Researcher: The target is a DUF1896 family protein from Muribaculaceae, possibly just one domain of it, and the binder is a 63-residue minibinder.

Target: MKNTLDAYIRFLSNFLSRNNYPEAEDLSFINARADQAYELFWEARRGGVDVPTAEELAMIALMQGYESDSFDTLVREILSDYCPEEGYDFFISDMDDVLEEYRVRYSPDLYPVYSVEYEAFKAELLGVIDDYFTTYFH

Starting binder: MPRPSRRRRRRRRIKKGRDALLEFAMAGLEEEYEAAVEDYAELEDISPDTVRRLVDWVLKRLR

Where is the site?

Modeller: It is mostly helical, with acidic target residues such as Glu86, Asp89, Asp94 and Asp96 around Phe90 and Phe91. It extends to Tyr136, Phe137 and His138 at the target's C-terminus. Every structure here is predicted, and each verdict on binding is computed from those structures rather than measured.

Researcher: Substitutions are always in the binder. What about arginine 18 to lysine with leucine 54 to glutamine?

Modeller: Arg18, in the first helix, lies against target Phe90 and forms a salt bridge with Asp94. Leu54, in the third, rests on target Gly87 and Phe90. The pair is expected to hurt badly, leaving no reliable pose. Lysine keeps the charge, so a polar glutamine in a nonpolar contact is the likelier cause, though neither is isolated.

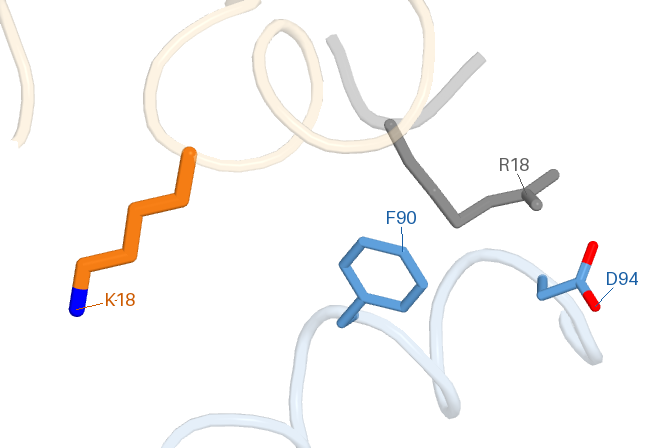
Arginine 18 to lysine near target Phe90 and Asp94, overlaid on the earlier pose, with the old side chain gray, the new orange and target residues blue. In every panel, a dashed line is a polar contact in that particular model; the text follows the consensus of the predictions, so the two can differ.

Researcher: And isoleucine 14 to methionine with leucine 22 to asparagine?

Modeller: Both sit in the first helix, Ile14 against target Asp89 and Ser93, Leu22 against Phe90. Together they are expected to hurt severely, and the binder's placement becomes uncertain. Methionine is more flexible and asparagine more polar, so either could loosen the packing.

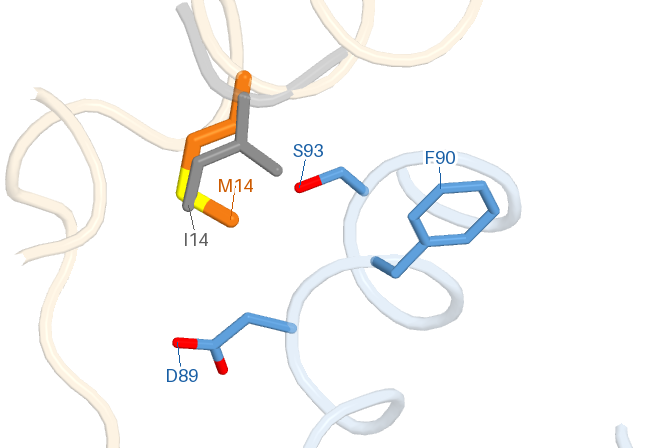
Isoleucine 14 to methionine, overlaid beside target Asp89, Phe90 and Ser93.

Researcher: What happens with proline 2 to arginine and leucine 62 to arginine?

Modeller: Pro2, in the opening loop, has no lasting partner, while Leu62, in the tail, leans on target Phe137. This variant is expected to hurt greatly, with no dependable complex. Both add charge to an arginine-rich chain, but the contacts don't reveal the cause.

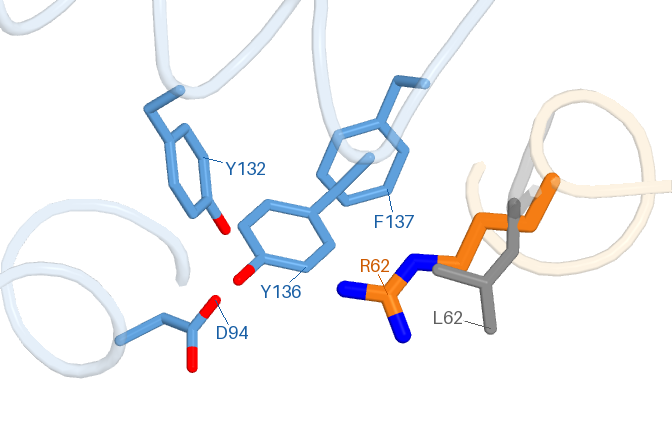
Leucine 62 to arginine, overlaid near target Asp94, Tyr132, Tyr136 and Phe137.

Researcher: How about lysine 15 to proline?

Modeller: Lys15 only grazes target Ser93 and Asp94. Proline is expected to hurt a great deal, and no convincing pose remains. Lacking a backbone amide hydrogen, it probably disrupts the first helix right beside Ile14.

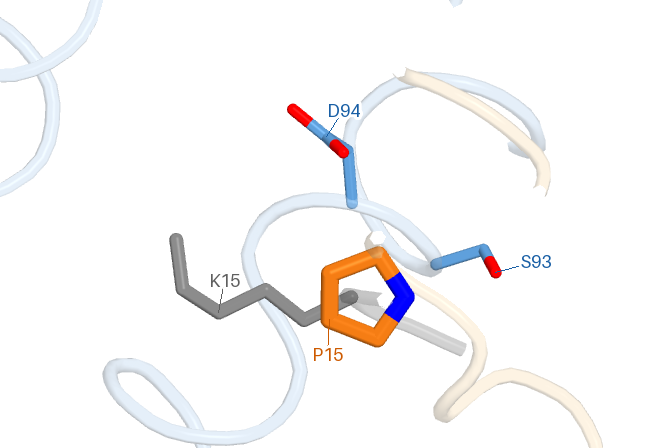
Lysine 15 to proline near target Ser93 and Asp94.

Researcher: And leucine 54 to asparagine with arginine 63 to histidine?

Modeller: Leu54 covers target Gly87 and Phe90. The terminal Arg63 lies along target Tyr136, Phe137 and His138, pairing its backbone with Tyr136. The combination is expected to hurt heavily, with no settled pose. A polar residue at 54 is again suspect, though histidine may contribute.

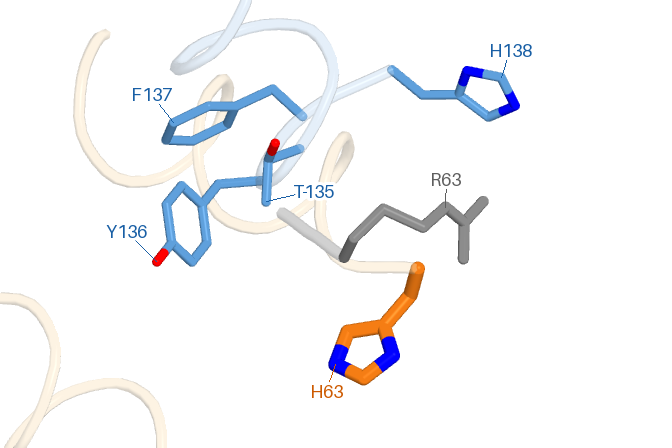
Arginine 63 to histidine, overlaid beside target Thr135 through His138.

Researcher: What does arginine 7 to alanine do?

Modeller: Arg7, early in the first helix, touches target Ser68 and forms salt bridges with Asp69 and Asp72. Removing it is expected to help, so this becomes the baseline. Ala7 has no regular partner, and binder Arg11 loses its hydrogen bond involving the backbone at target Ser93. The contacts don't explain the gain, though alanine may steady the helix by easing repulsion among its arginines.

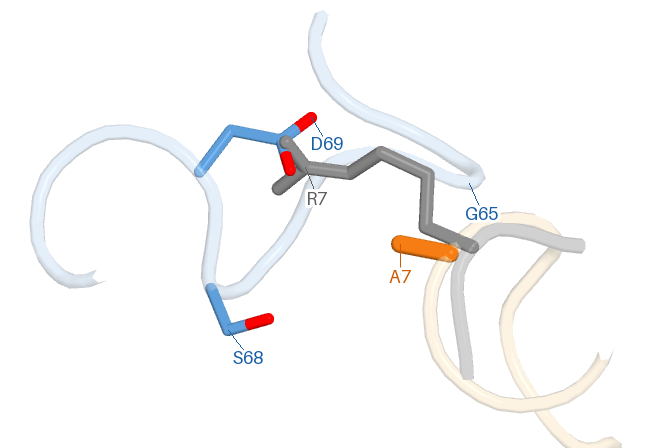
Arginine 7 to alanine near target Gly65, Ser68 and Asp69, with the old binder laid onto the new pose.

Researcher: With Ala7 in place, what about leucine 22 to arginine and glutamate 44 to aspartate?

Modeller: Leu22 meets target Phe90, and Glu44, in the second helix, sits near the like charge of target Asp89. These are expected to hurt sharply, leaving the pose unresolved. Arginine may put charge into nonpolar packing, while aspartate stays negative and suits a helix less well.

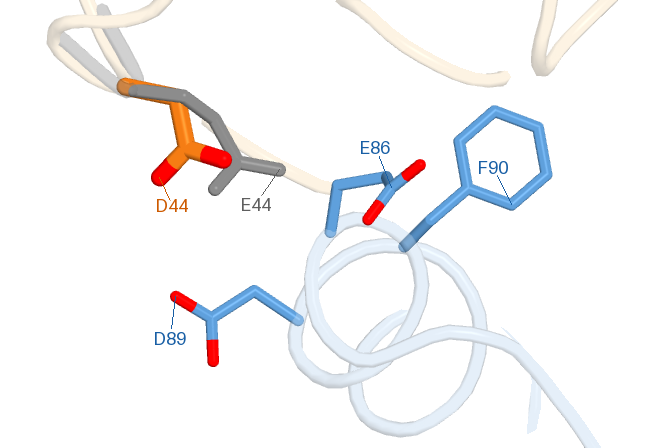
Glutamate 44 to aspartate, overlaid near target Glu86, Asp89 and Phe90.

Researcher: And arginine 10 to valine with leucine 22 to isoleucine?

Modeller: Binder Arg10 forms a salt bridge with target Asp89, and Leu22 adjoins target Phe90. The variant is expected to hurt badly and has no reliable pose. Valine cannot make that bridge, and both new side chains branch near the backbone, which may strain the helix.

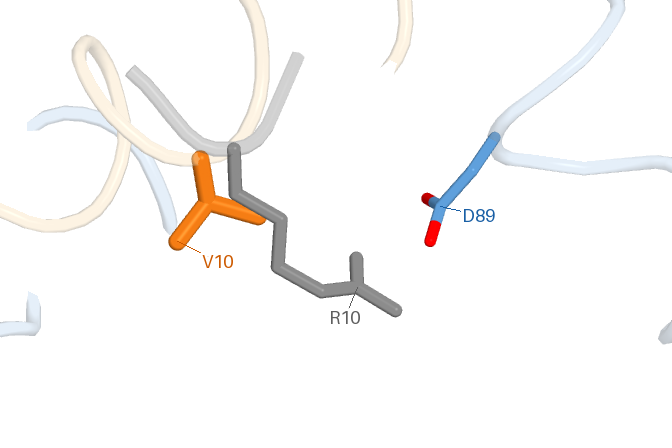
Arginine 10 to valine near target Asp89.

Researcher: How does leucine 62 to tyrosine fare?

Modeller: Leu62 rests against target Phe137. Tyrosine is expected to hurt severely, with no credible placement. Its rigid ring may fit poorly among the target's aromatic residues, but there is no pose to confirm that.

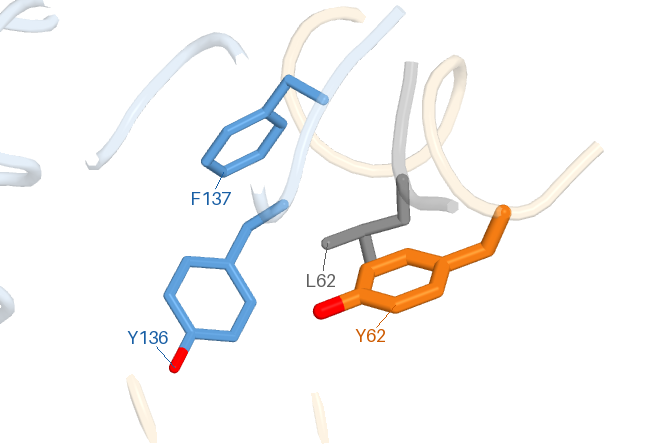
Leucine 62 to tyrosine, overlaid beside target Tyr136 and Phe137.

Researcher: What about arginine 18 to methionine with arginine 63 to lysine?

Modeller: Arg18 contacts target Phe90 and Asp94. Arg63 lies along target Tyr136 through His138 and now hydrogen-bonds to the backbone from Thr134 through Phe137. The pair is expected to help and joins Ala7 in the baseline.

Met18 keeps Phe90 without the salt bridge. Lys63 keeps the Thr134 and Tyr136 bonds and lies along Thr135 through His138. Binder Ile14 gains target Phe90 as Leu22 and Tyr40 withdraw from it, Leu54 gains target Glu86, and Arg11 regains its Ser93 bond. Methionine may suit the aromatic ring better, but the substitutions share the credit.

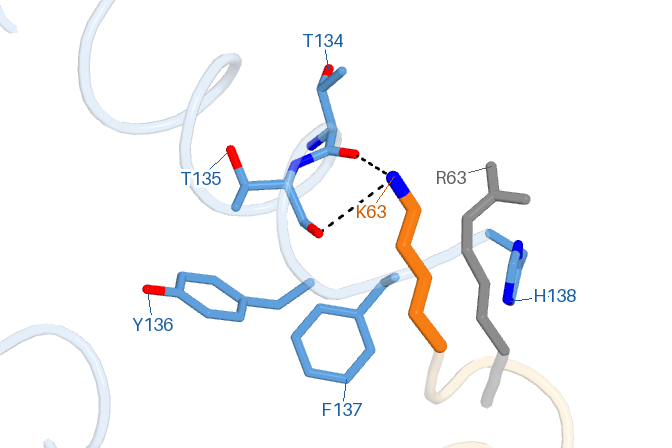
Arginine 63 to lysine beside target Thr134 through His138, with the old binder laid onto the new pose.

Researcher: From that baseline, what does aspartate 19 to phenylalanine do?

Modeller: Asp19, in the first helix, is near the like charge of target Asp94. The substitution is expected to make little difference and is not kept. Phe19 reaches target Phe90 and Asp94, and binder Lys15 also settles against Asp94. These added contacts may be too peripheral to matter.

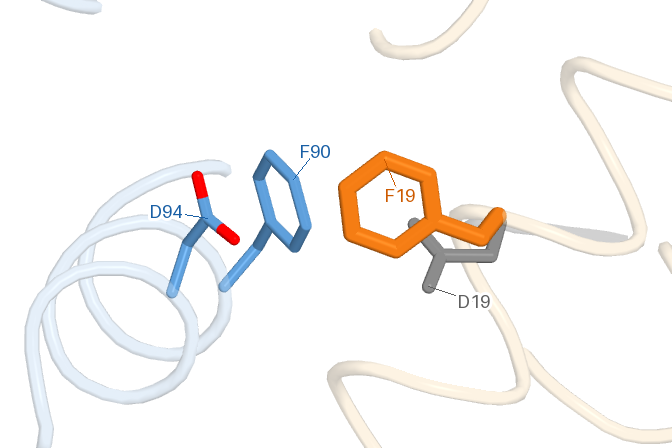
Aspartate 19 to phenylalanine near target Phe90 and Asp94.

Researcher: And arginine 11 to serine?

Modeller: Arg11 hydrogen-bonds with target Ser93 and forms a salt bridge with Asp96, despite the target's positive Arg103 nearby. Serine is expected to hurt. It merely brushes Ser93, and binder Ile14 loses its contact there too. Arginine's reach and charge apparently outweigh the repulsion.

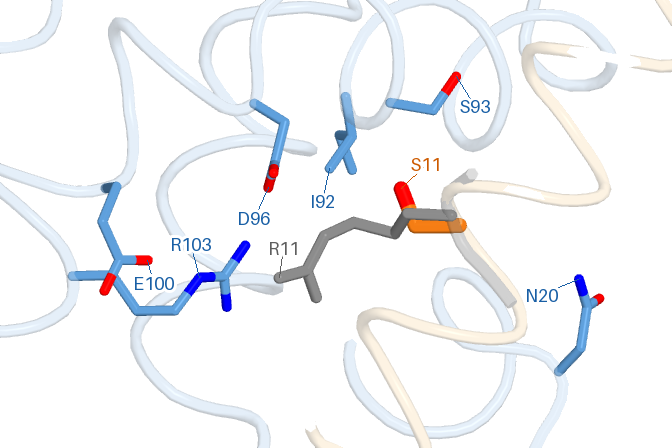
Arginine 11 to serine near target Ser93, Asp96, Glu100 and Arg103.

Researcher: How about arginine 6 to proline with threonine 50 to glutamate?

Modeller: Arg6, in the first helix, has no consistent partner, and Thr50, in the third, sits against target Glu86. Together they are expected to hurt. Pro6 meets target Asn20 and Tyr21, but Glu50 hardly reaches Glu86, and binder Lys63 slips off target Thr135. Repulsion between the glutamates is plausible, as is helix distortion by proline.

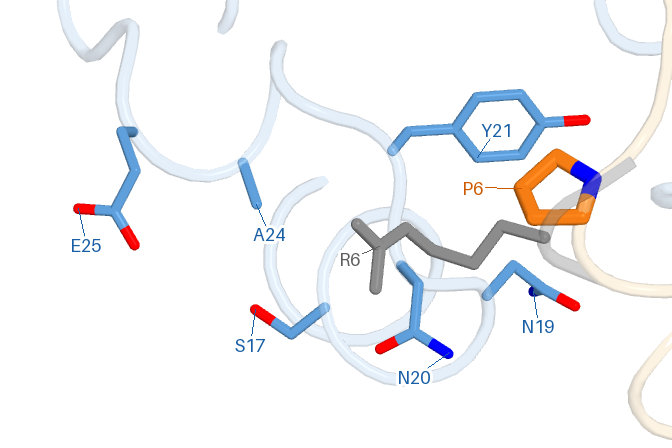
Arginine 6 to proline near target Asn19, Asn20 and Tyr21.

Researcher: What about leucine 62 to arginine alone?

Modeller: Leu62 still leans on target Phe137. Arginine is expected to leave binding about the same, so the baseline stands. The pose shifts, with Arg62 hydrogen-bonding to target Tyr136 and lying against it and Phe137. Binder Trp57 and Val58 gain contacts there, but Arg61 loses its backbone bond to target His138 and Lys63 its bond to Thr134. The gains may simply offset the losses. The earlier result with this arginine could therefore reflect the accompanying substitution at 2 or the different baseline.

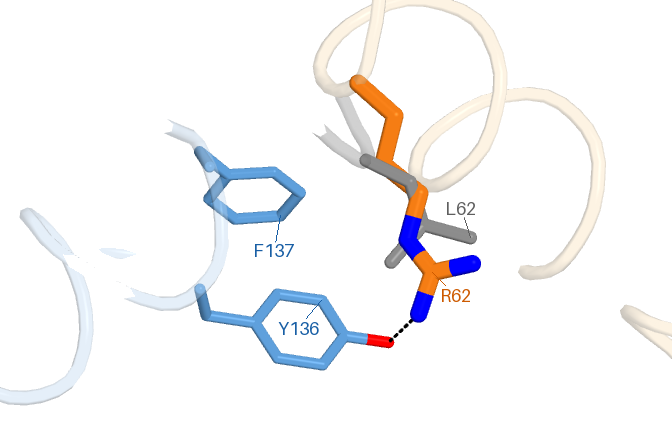
Leucine 62 to arginine beside target Tyr136 and Phe137.

Researcher: And leucine 43 to valine with glutamate 44 to valine?

Modeller: In the second helix, Leu43 makes no lasting target contact, while Glu44 touches target Asp89 despite their like charges. No real change is expected, and neither is kept. Val43 stays clear of the target and Val44 still meets Asp89. Perhaps the repulsion costs little, or valine's poor helix propensity cancels the relief.

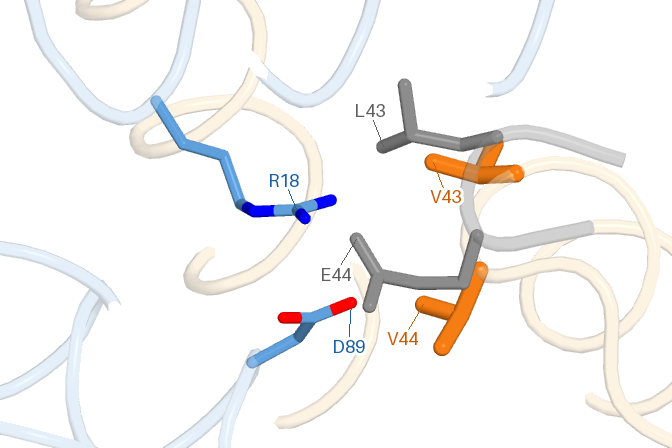
Leucine 43 to valine and glutamate 44 to valine near target Arg18 and Asp89.

Researcher: What does leucine 54 to methionine do?

Modeller: Leu54 now rests on target Glu86 and Gly87. Methionine is expected to hurt greatly, with no trustworthy pose. Being nonpolar is apparently not enough. Glycine leaves the target's backbone exposed, and leucine's branched shape may fit it better than any of the replacements tried.

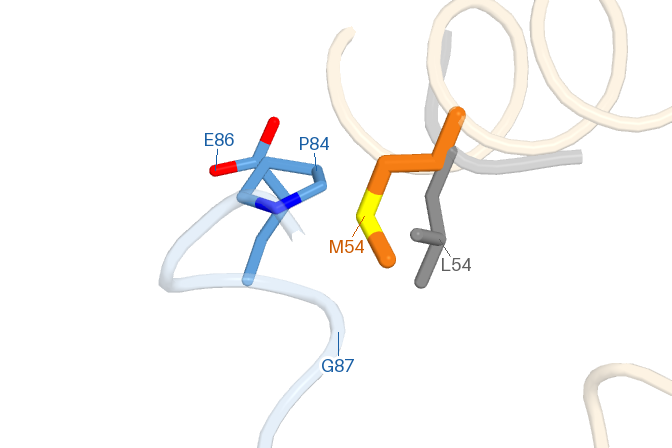
Leucine 54 to methionine, overlaid near target Pro84, Glu86 and Gly87.

Researcher: How about threonine 50 to alanine with tryptophan 57 to asparagine?

Modeller: Both are in the third helix, Thr50 on target Glu86 and Trp57 across Cys83, Pro84 and Phe91. They are expected to hurt heavily, leaving the placement uncertain. Losing tryptophan's broad cover of that nonpolar patch is the likelier cause, though it is not isolated.

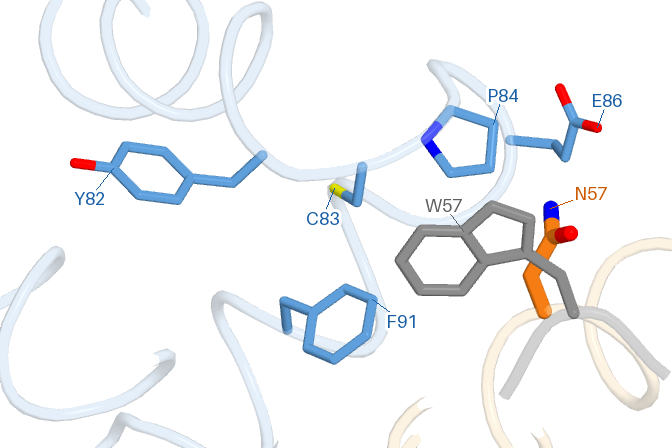
Tryptophan 57 to asparagine, overlaid near target Cys83, Pro84 and Phe91.

Researcher: And tyrosine 40 to methionine?

Modeller: Tyr40, in the second helix, now just skims target Phe90. Methionine is expected to hurt. It has no regular target contact, and the pose shifts. Binder Ser5 and Ala7 pick up target Asp69 and Asn19 respectively, but Arg11 loses contacts with target Ser93 and Asp96, and Arg8 nears the target's positive Arg103. Tyrosine may be holding the binder's helices in position.

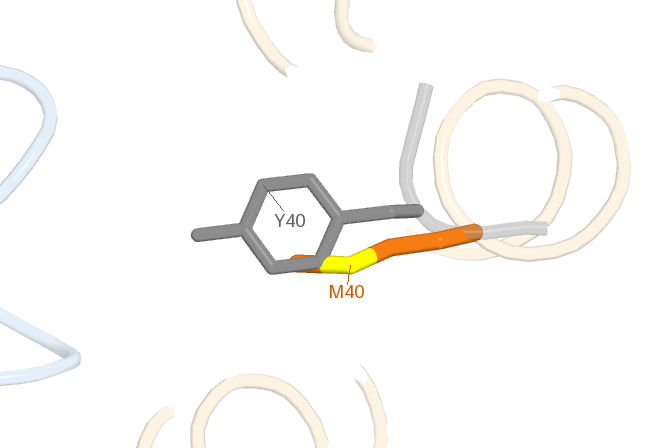
Tyrosine 40 to methionine, with the old binder laid onto the new pose.

Researcher: What about isoleucine 14 to threonine with arginine 61 to asparagine?

Modeller: Ile14 spans target Asp89, Phe90 and Ser93. Arg61, ending the third helix, lies on target Phe137 and pairs its backbone with His138. The variant is expected to hurt badly, with no dependable pose. Both replacements are smaller, so either could remove useful packing.

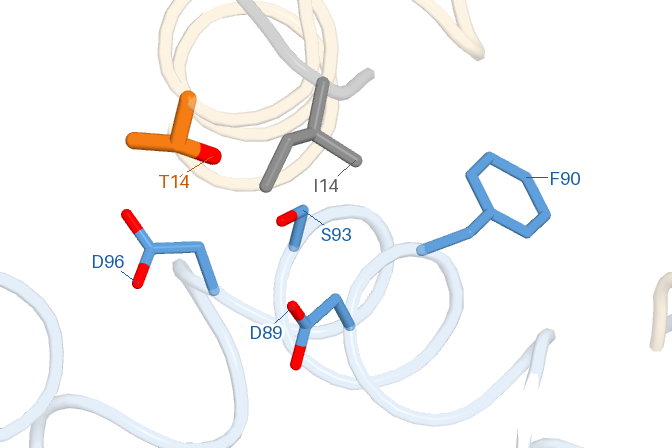
Isoleucine 14 to threonine, overlaid near target Asp89, Phe90, Ser93 and Asp96.

Researcher: Which design comes out best overall?

Modeller: The one combining arginine 7 to alanine, arginine 18 to methionine and arginine 63 to lysine. Its modelled interface is confident, and it is predicted to bind far better than the start.

Final binder: MPRPSRARRRRRRIKKGMDALLEFAMAGLEEEYEAAVEDYAELEDISPDTVRRLVDWVLKRLK

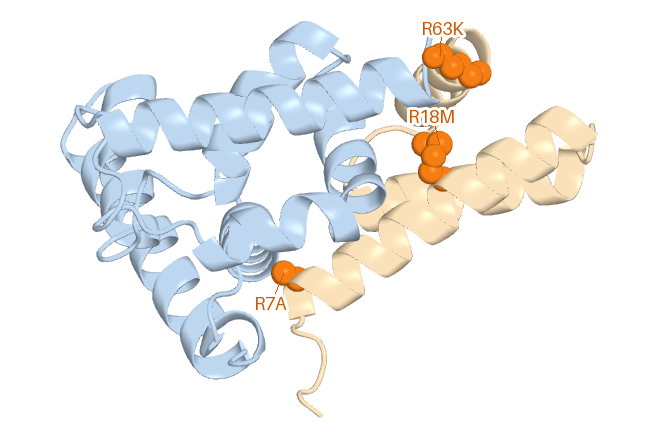
The final complex, target pale blue and binder pale orange, with side chains that differ from the start as orange spheres.

Researcher: So what does this target want from a binder?

Modeller: The predictions favor nonpolar packing flanked by well-placed positive charges. Binder Ile14 and Met18 cover target Phe90, Leu54 fits over Glu86 and Gly87, and Trp57 spans Cys83, Pro84 and Phe91. Binder Arg10, Arg11 and Lys15 pair with target Asp89, Asp96 and Asp94 respectively. The binder's tail, Arg61 through Lys63, follows the target's C-terminus through packing and backbone hydrogen bonds. Single substitutions support Arg11, Tyr40 and Leu54, while the case for Arg10, Ile14, Leu22 and Trp57 rests on paired ones.

The predictions disfavor proline at binder position 15, a short side chain at 11, methionine at 40 or 54, and tyrosine at 62. Added contacts at 19 bring no expected gain, and not every salt bridge is worth keeping, since the favored design has alanine at 7 and methionine at 18.